# Designing a minibinder for a Rubricoccaceae thioredoxin domain

The target is a thioredoxin domain-containing protein from Rubricoccaceae, possibly just one domain of it.

Target sequence: MRARTWGHRLLWVGLLAVVVWRYLPDYRLPDLGPAPPLAGTAISGEAVDLGAYVGQVVVLNVWATWCPPCVVETPGFVDLANSFEGDVQFVGLAAEDDEDAVRRFGARYEVPYPLVMVGALDGPAPEGRVLPTTYVIDRAGRVRMRHEGLLLEPALRPVLKRLARE

Starting binder, 67 residues: QEYDNFFEGATREDDKAFGPQLLDLLDAADISYLDYRYAFERDGDRATVYAVPKDGSGDVVRFDLSQ

In silico complex, binder last:
């Protein structure tokens, strides 16, 4: 009787562990390779160089002021950038846009991170044309996430917490 | 080359011209951007955006745009 009860408990613990494992958020982010070299001058005049951010998590957001989902995600990115100051560096890469519009946008939404015009890069822009596109780069400079489309704060925050602790 | 227009039936230039207006119009109508898909129809100097509920639960909302 008691041996069967213990065997049933271990079976149910094992089944629960498998169910939990299958339905937990996947914190095992892929390694998509080294971040491309990206350097340029932000509209603020700040020099931006992804190589200089090694040791920090980097969020590279390819966006435009005329892109509605880009505008929708911006308040969340601002909150995250402020929450993770020192641990995570955000960089906004404005594509197919007007510099004056990007300046007004940055002021309006109080964007605390550098905004770089694609035309101000020292080399090629990241590949792809979907806006928005967000790259999350770990502290070793490896791309761990490439997200096309709208990316809201609740989806991004746990990724940043994980990568900042690695 | 993959580019998902914000408005079905629009060009990239239409997205640029009318994207900012959409958010203002949705806010004025108390409509969540996230709950809808957007279809586009140009007629000369005017355009119409149709906000179509993603889940099919409600009416299509029409916005008349200019520029």
């Amino acid at each position: 009787m008691r041996a069967r009860t213990w065997g049933h408990r271990l079976l149910w613990v094992g089944l629960l562990a498998v169910v939990v494992w299958r339905y937990l958020p996947d914190y095992r982010l892929p390694d998509l390779g080294p971040a491309p070299p990206l350097a340029g001058t932000a509209i603020s005049g700040e020099a931006v160089d992804l190589g200089a951010y090694v040791g920090q998590v980097v969020v590279l957001n390819v966006w435009a002021t005329w892109c509605p989902p880009c505008v929708v995600e911006t308040p969340g990115f601002v909150d995250l950038a402020n929450s993770f100051e020192g641990d995570v560096q955000f960089v906004g890469l404005a594509a197919e846009d007007d510099e004056d519009a990007v300046r007004r946008f940055g002021a309006r939404y109080e964007v605390p991170y550098p905004l770089v015009m694609v035309g101000a890069l020292d080399g090629p822009a990241p590949e792809g044309r979907v806006l928005p596109t967000t790259y999350v780069i770990d502290r070793a400079g490896r791309v761990r996430m490439r997200h096309e489309g709208l990316l809201l704060e609740p989806a991004l925050r746990p990724v940043l917490k994980r990568l900042a602790r690695e | 080359q993959e580019y998902d227009n914000f408005f079905e039936g629009a060009t990239r230039e239409d997205d640029k011209a009318f994207g900012p207006q959409l958010l203002d119009l949705l806010d004025a109508a108390d409509i969540s951007y996230l709950d809808y898909r957007y279809a586009f129809e140009r007629d000369g100097d005017r355009a119409t955006v149709y906000a179509v509920p993603k889940d099919g639960s409600g009416d299509v909302v029409r916005f008349d745009l200019s520029q």

The site centres on the target's Trp66 and Cys67, in a loop, and its helical Pro68, Pro69, Val71 and Val72. Binder residues Phe6, Pro20, Leu23, Tyr33 and Leu34 cover this nonpolar patch, while Arg12 and Lys16 form salt bridges with target Glu96.

All structures and binding outcomes here are computed, not measured. Swaps always refer to binder residues.

## Round 1

With Glu2→Ile/Phe6→Met, the binder is predicted to bind less readily than the starting design. Phe6 originally rests on the target from Trp66 to Pro69, while Glu2 grazes target Arg129 and Val130. The variant has no reliable pose, so the lost ring is only a suspect.

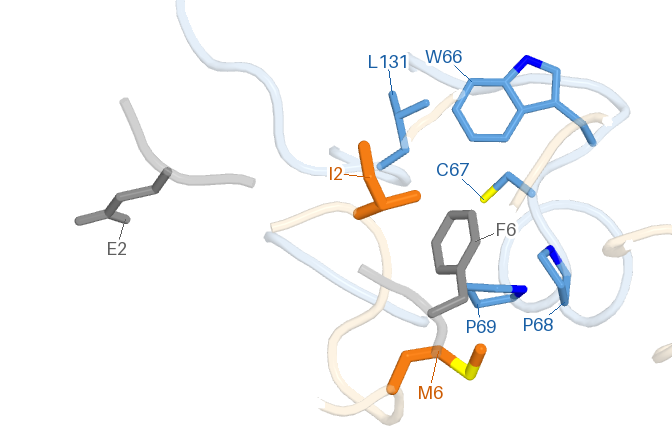
Glu2→Ile/Phe6→Met overlaid on the earlier pose near target Trp66 to Pro69, with old side chains gray, new ones orange and target residues blue. The close-ups each come from a single predicted structure, whose polar contacts are dashed; some don't hold up in repeat predictions, and the text doesn't count them.

## Round 2

Swap in Gln1→Arg/Glu2→Asp/Phe6→Met/Asp15→Glu and predicted binding ends up weaker. Only Phe6 has substantial contacts beforehand. Flexible methionine may replace its flat ring poorly, but the variant cannot be placed with confidence.

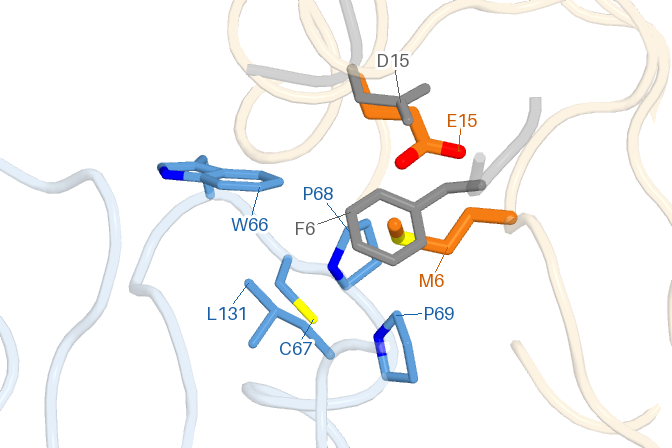
Phe6→Met/Asp15→Glu beside target Trp66 to Pro69 and Leu131.

## Round 3

The computed outcome of Tyr3→Val is a less stable complex. This loop tyrosine only brushes target Trp66 and Arg129, and valine's placement is uncertain, so the contacts do not explain the loss.

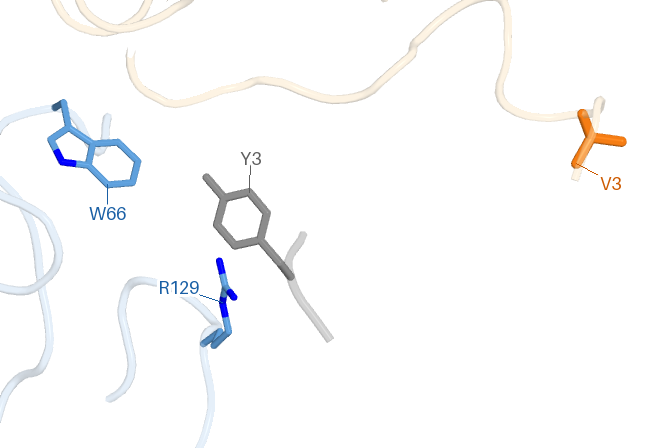
Tyr3→Val overlaid on the earlier pose near target Trp66 and Arg129.

## Round 4

Once Tyr3→Phe/Phe6→Ile/Lys16→Leu/Leu34→Ala is made, the binder is expected to grip more loosely than the running best. The swaps remove Phe6's ring, the charge pairing Lys16 with target Glu96, and most of the side chain against target Val72. Any could matter, and no dependable pose emerges.

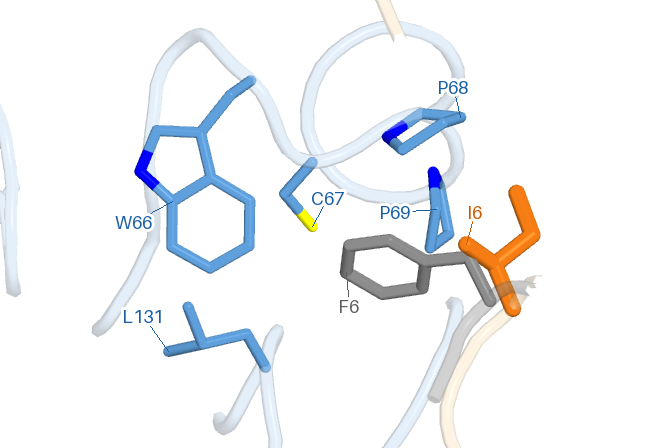
Phe6→Ile overlaid on the earlier pose near target Trp66 to Pro69.

## Round 5

Carrying Leu23→Phe/Leu34→Phe, the binder is predicted to bind less readily. Leu23, on the first helix, meets target Pro68 and Val71, and Leu34, in a loop, meets Val72. One or both rings may fit awkwardly, though their positions are unresolved.

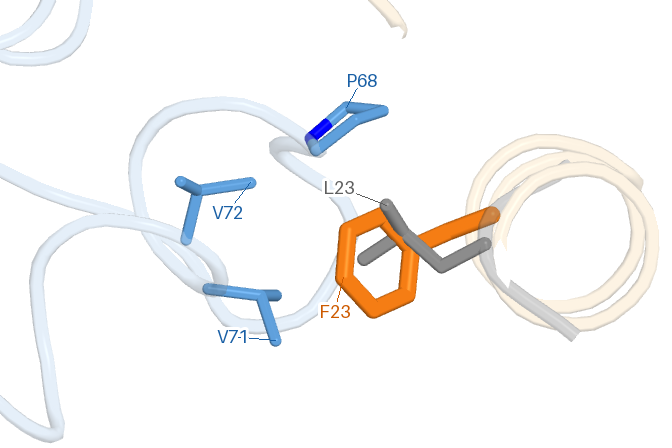
Leu23→Phe beside target Pro68, Val71 and Val72.

## Round 6

Swap in Leu23→Glu and the design ends up a weaker binder in the prediction. Its pose is uncertain, but burying a charge against the target's nonpolar Pro68 and Val71 would plausibly be costly.

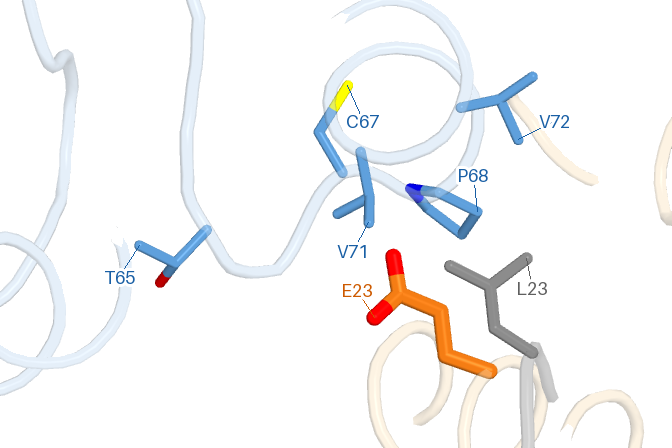
Leu23→Glu beside target Pro68, Val71 and Val72.

## Round 7

Glu2→Asp/Asn5→Phe/Tyr33→Phe/Ser57→Asp destabilizes the modelled complex. Among these loop residues, only Tyr33 sits firmly on the target, over Pro68, Pro69 and Val72. Without a trustworthy new pose, the cause stays open.

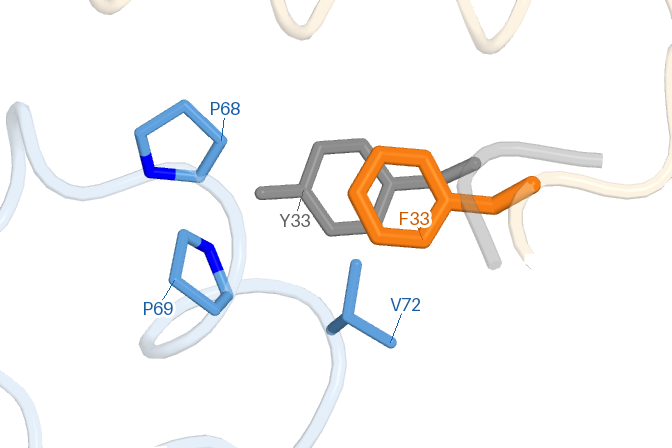
Tyr33→Phe overlaid on the earlier pose near target Pro68, Pro69 and Val72.

## Round 8

Once Ala28→Asn/Tyr33→Phe is made, the predicted grip loosens, and the starting design remains the running best. Helical Ala28 has no lasting target contact, and position 33 loses only a hydroxyl. Asparagine may unsettle the helix, but no reliable pose supports an explanation.

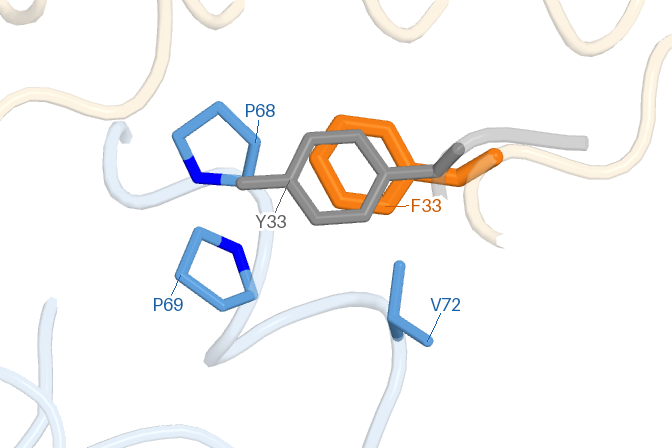
Tyr33→Phe beside target Pro68, Pro69 and Val72.

## Round 9

With Glu2→Asp/Asp15→Met/Tyr33→Phe/Leu34→Val, the binder is predicted to bind more readily, and all four swaps carry forward. Where Asp15 hardly reaches target Trp66, Met15 lies against both Trp66 and Pro68. Phe33 keeps tyrosine's contacts, Val34 leaves target Val72 to graze Leu150 and Leu152, and Asp2 has no steady partner. Binder Phe7 takes over target Pro68 from Phe6, which gains Gly149 and Leu150.

Replacing a charge with a nonpolar chain at position 15 is a plausible cause, though no swap is isolated.

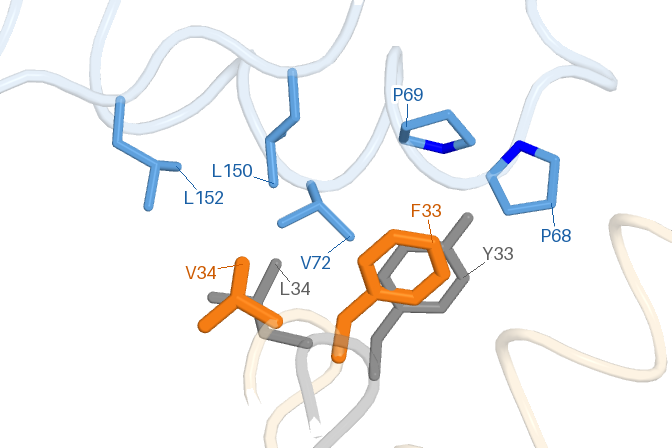
Tyr33→Phe/Leu34→Val beside target Pro68, Pro69, Val72, Leu150 and Leu152.

## Round 10

Swap in Asp4→Glu/Arg12→Glu/Lys16→Tyr/Phe33→His and predicted binding ends up far weaker, with no credible pose. Both positive partners of target Glu96 disappear, and Glu12 may repel it. Histidine also brings polarity to a position that covers target prolines and Val72.

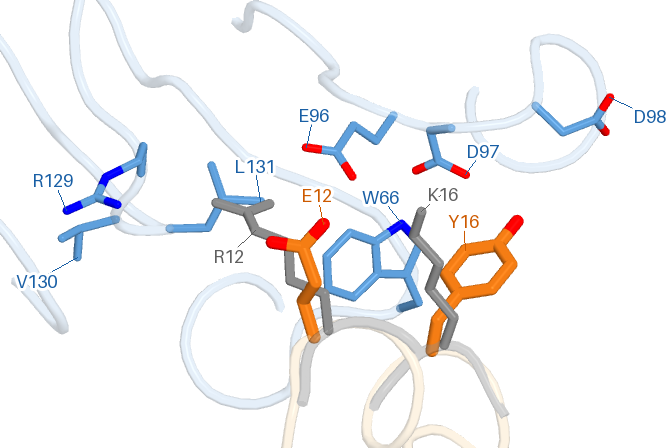
Arg12→Glu/Lys16→Tyr overlaid on the earlier pose near target Trp66, Glu96 and Arg129.

## Round 11

The computed outcome of Asp4→Glu/Asn5→His/Phe6→Leu/Gly19→Asn is a much less stable complex. In the running best, Phe6 contacts target Pro69, Gly149 and Leu150, and helical Gly19 skims Trp66 and Pro68. Losing the ring or crowding the glycine's space could be responsible, but the new arrangement is uncertain.

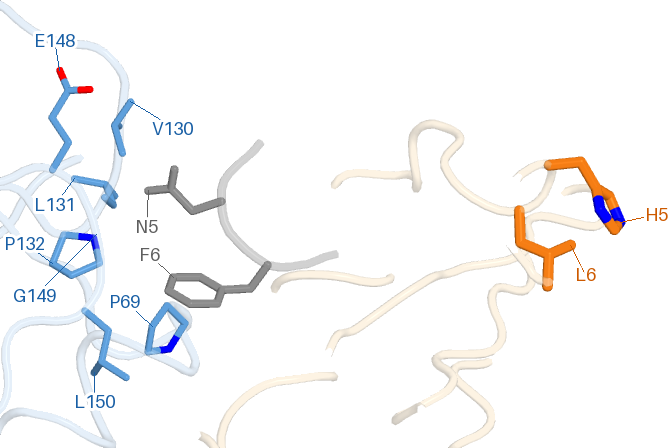
Asn5→His/Phe6→Leu overlaid on the earlier pose near target Pro69, Val130 and Glu148 to Leu150.

## Round 12

Once Leu23→Trp is made, the binder is expected to grip about as tightly as the running best, so the swap is not kept. Tryptophan retains target Pro68 and Val71 and hydrogen-bonds to the Thr65 backbone. The pose shifts: binder Gln1 and Tyr3 gain contacts, while Phe6 leaves target Gly149 and Leu150 and Arg12 loses packing against Glu96. Gains and losses may cancel.

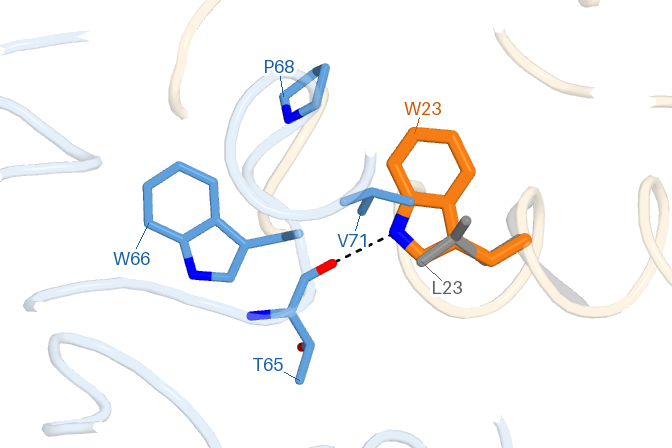
Leu23→Trp near target Thr65, Pro68 and Val71, with the old binder overlaid on the new pose.

## Round 13

Given Tyr3→Val/Leu22→Ile, the binder is predicted to bind more readily, and both swaps are kept. Tyr3 rests on target Trp66 alone, whereas compact Val3 nestles against Trp66, Cys67 and Pro69. Binder Phe6 loses target Gly149.

Position 22 makes no steady contact either way, which points toward valine without proving it. Since Tyr3→Val fares worse in round 3, its effect probably depends on the surrounding sequence.

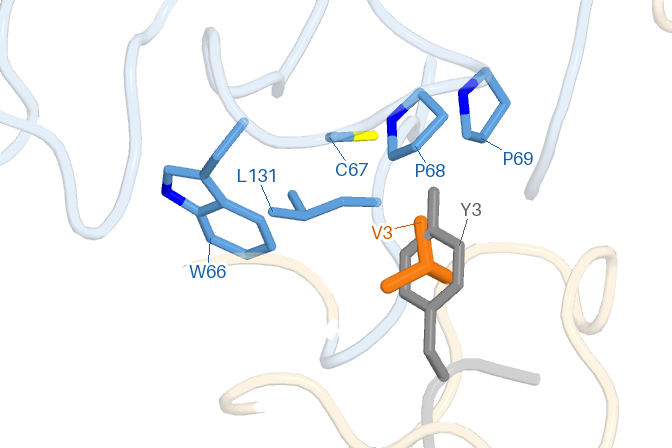
Tyr3→Val near target Trp66, Cys67 and Pro69, with the old binder overlaid on the new pose.

## Round 14

Swap in Met15→Ala and modelled binding ends up weaker. Alanine still touches target Trp66 but falls short of Pro68, suggesting that this helix position needs enough length to span both.

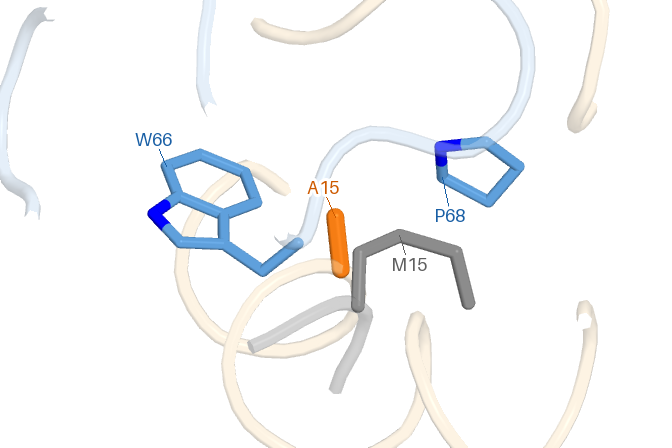
Met15→Ala beside target Trp66 and Pro68.

## Round 15

Arg12→Leu is predicted to destabilize the complex. Leucine stays against target Trp66 but gives up the Glu96 salt bridge, the hydrogen bond to Arg129's backbone and contact with Leu131. Binder Lys16 also loses packing against Glu96. A new contact between binder Asp4 and target Val130 apparently cannot make up for these losses.

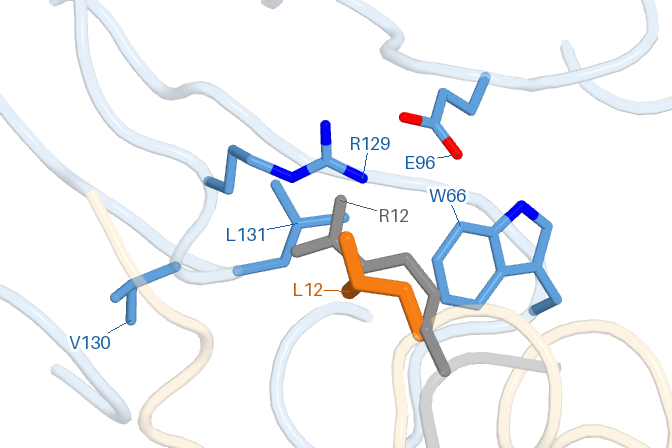
Arg12→Leu beside target Trp66, Glu96, Arg129 and Leu131.

## Round 16

Once Leu23→Trp is made on the current running best, the predicted grip tightens, and the swap carries forward. The larger ring trades target Pro68 for Val72, keeps Val71 and hydrogen-bonds to Tyr109, which leucine's side chain cannot do. Binder Asp24 gains a salt bridge with target Arg108, while Phe33 loses Pro68.

These partners differ from those in round 12, perhaps because Val3 and Ile22 change how the binder sits.

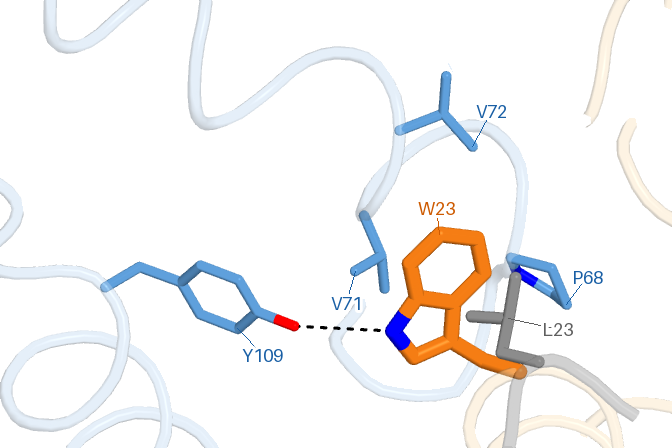
Leu23→Trp beside target Pro68, Val71, Val72 and Tyr109.

## Round 17

The computed outcome of Val3→Ala is a far less stable complex, so valine stays. Val3 fits against target Trp66, Cys67, Pro69 and Leu131, and shares a backbone hydrogen bond with Leu131. Alanine holds none of these, and the bond from binder Trp23 to target Tyr109 also disappears. Valine's two extra methyl groups seem to anchor the loop and help position the rest of the binder.

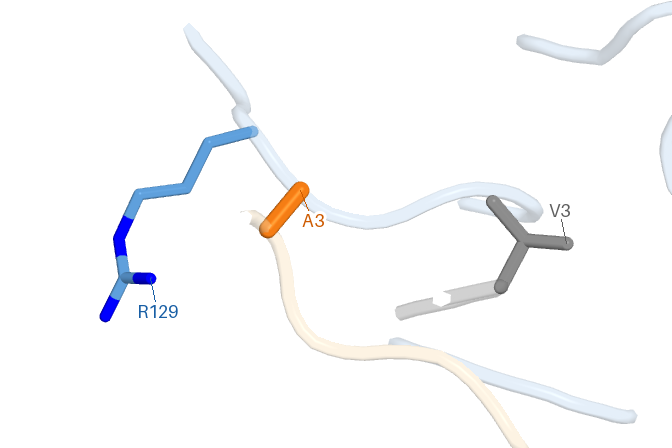
Val3→Ala with target Arg129, the old binder overlaid on the new pose.

## The final design and what the target wants

The best design comes from round 16, with far better predicted binding than the start and a confidently modelled interface. It carries Glu2→Asp/Tyr3→Val/Asp15→Met/Leu22→Ile/Leu23→Trp/Tyr33→Phe/Leu34→Val.

Final sequence: QDVDNFFEGATREDMKAFGPQIWDLLDAADISFVDYRYAFERDGDRATVYAVPKDGSGDVVRFDLSQ

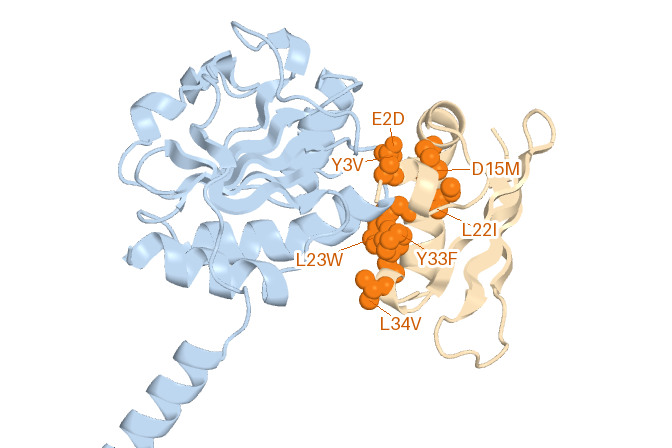
The final complex, with the target pale blue, the binder pale orange and side chains changed from the start as orange spheres.

The predictions favor nonpolar cover over the target's Trp66 to Val72 patch: a compact, branched valine at binder position 3, a long methionine at 15, and aromatic rings at 6, 23 and 33. Polar links surround this core. Binder Arg12 and Lys16 pair with target Glu96, Asp24 with Arg108, and Trp23 with Tyr109, while the binder's first three residues bond to the target backbone at Leu131 and Glu148.

The predictions disfavor alanine at 3 or 15, an acid at 23 and loss of arginine at 12. Every variant replacing Phe6 or Lys16 also fares worse, though always alongside other swaps. Val3 and Trp23 are favored only once other changes are present, so each is best judged together with the rest of the interface.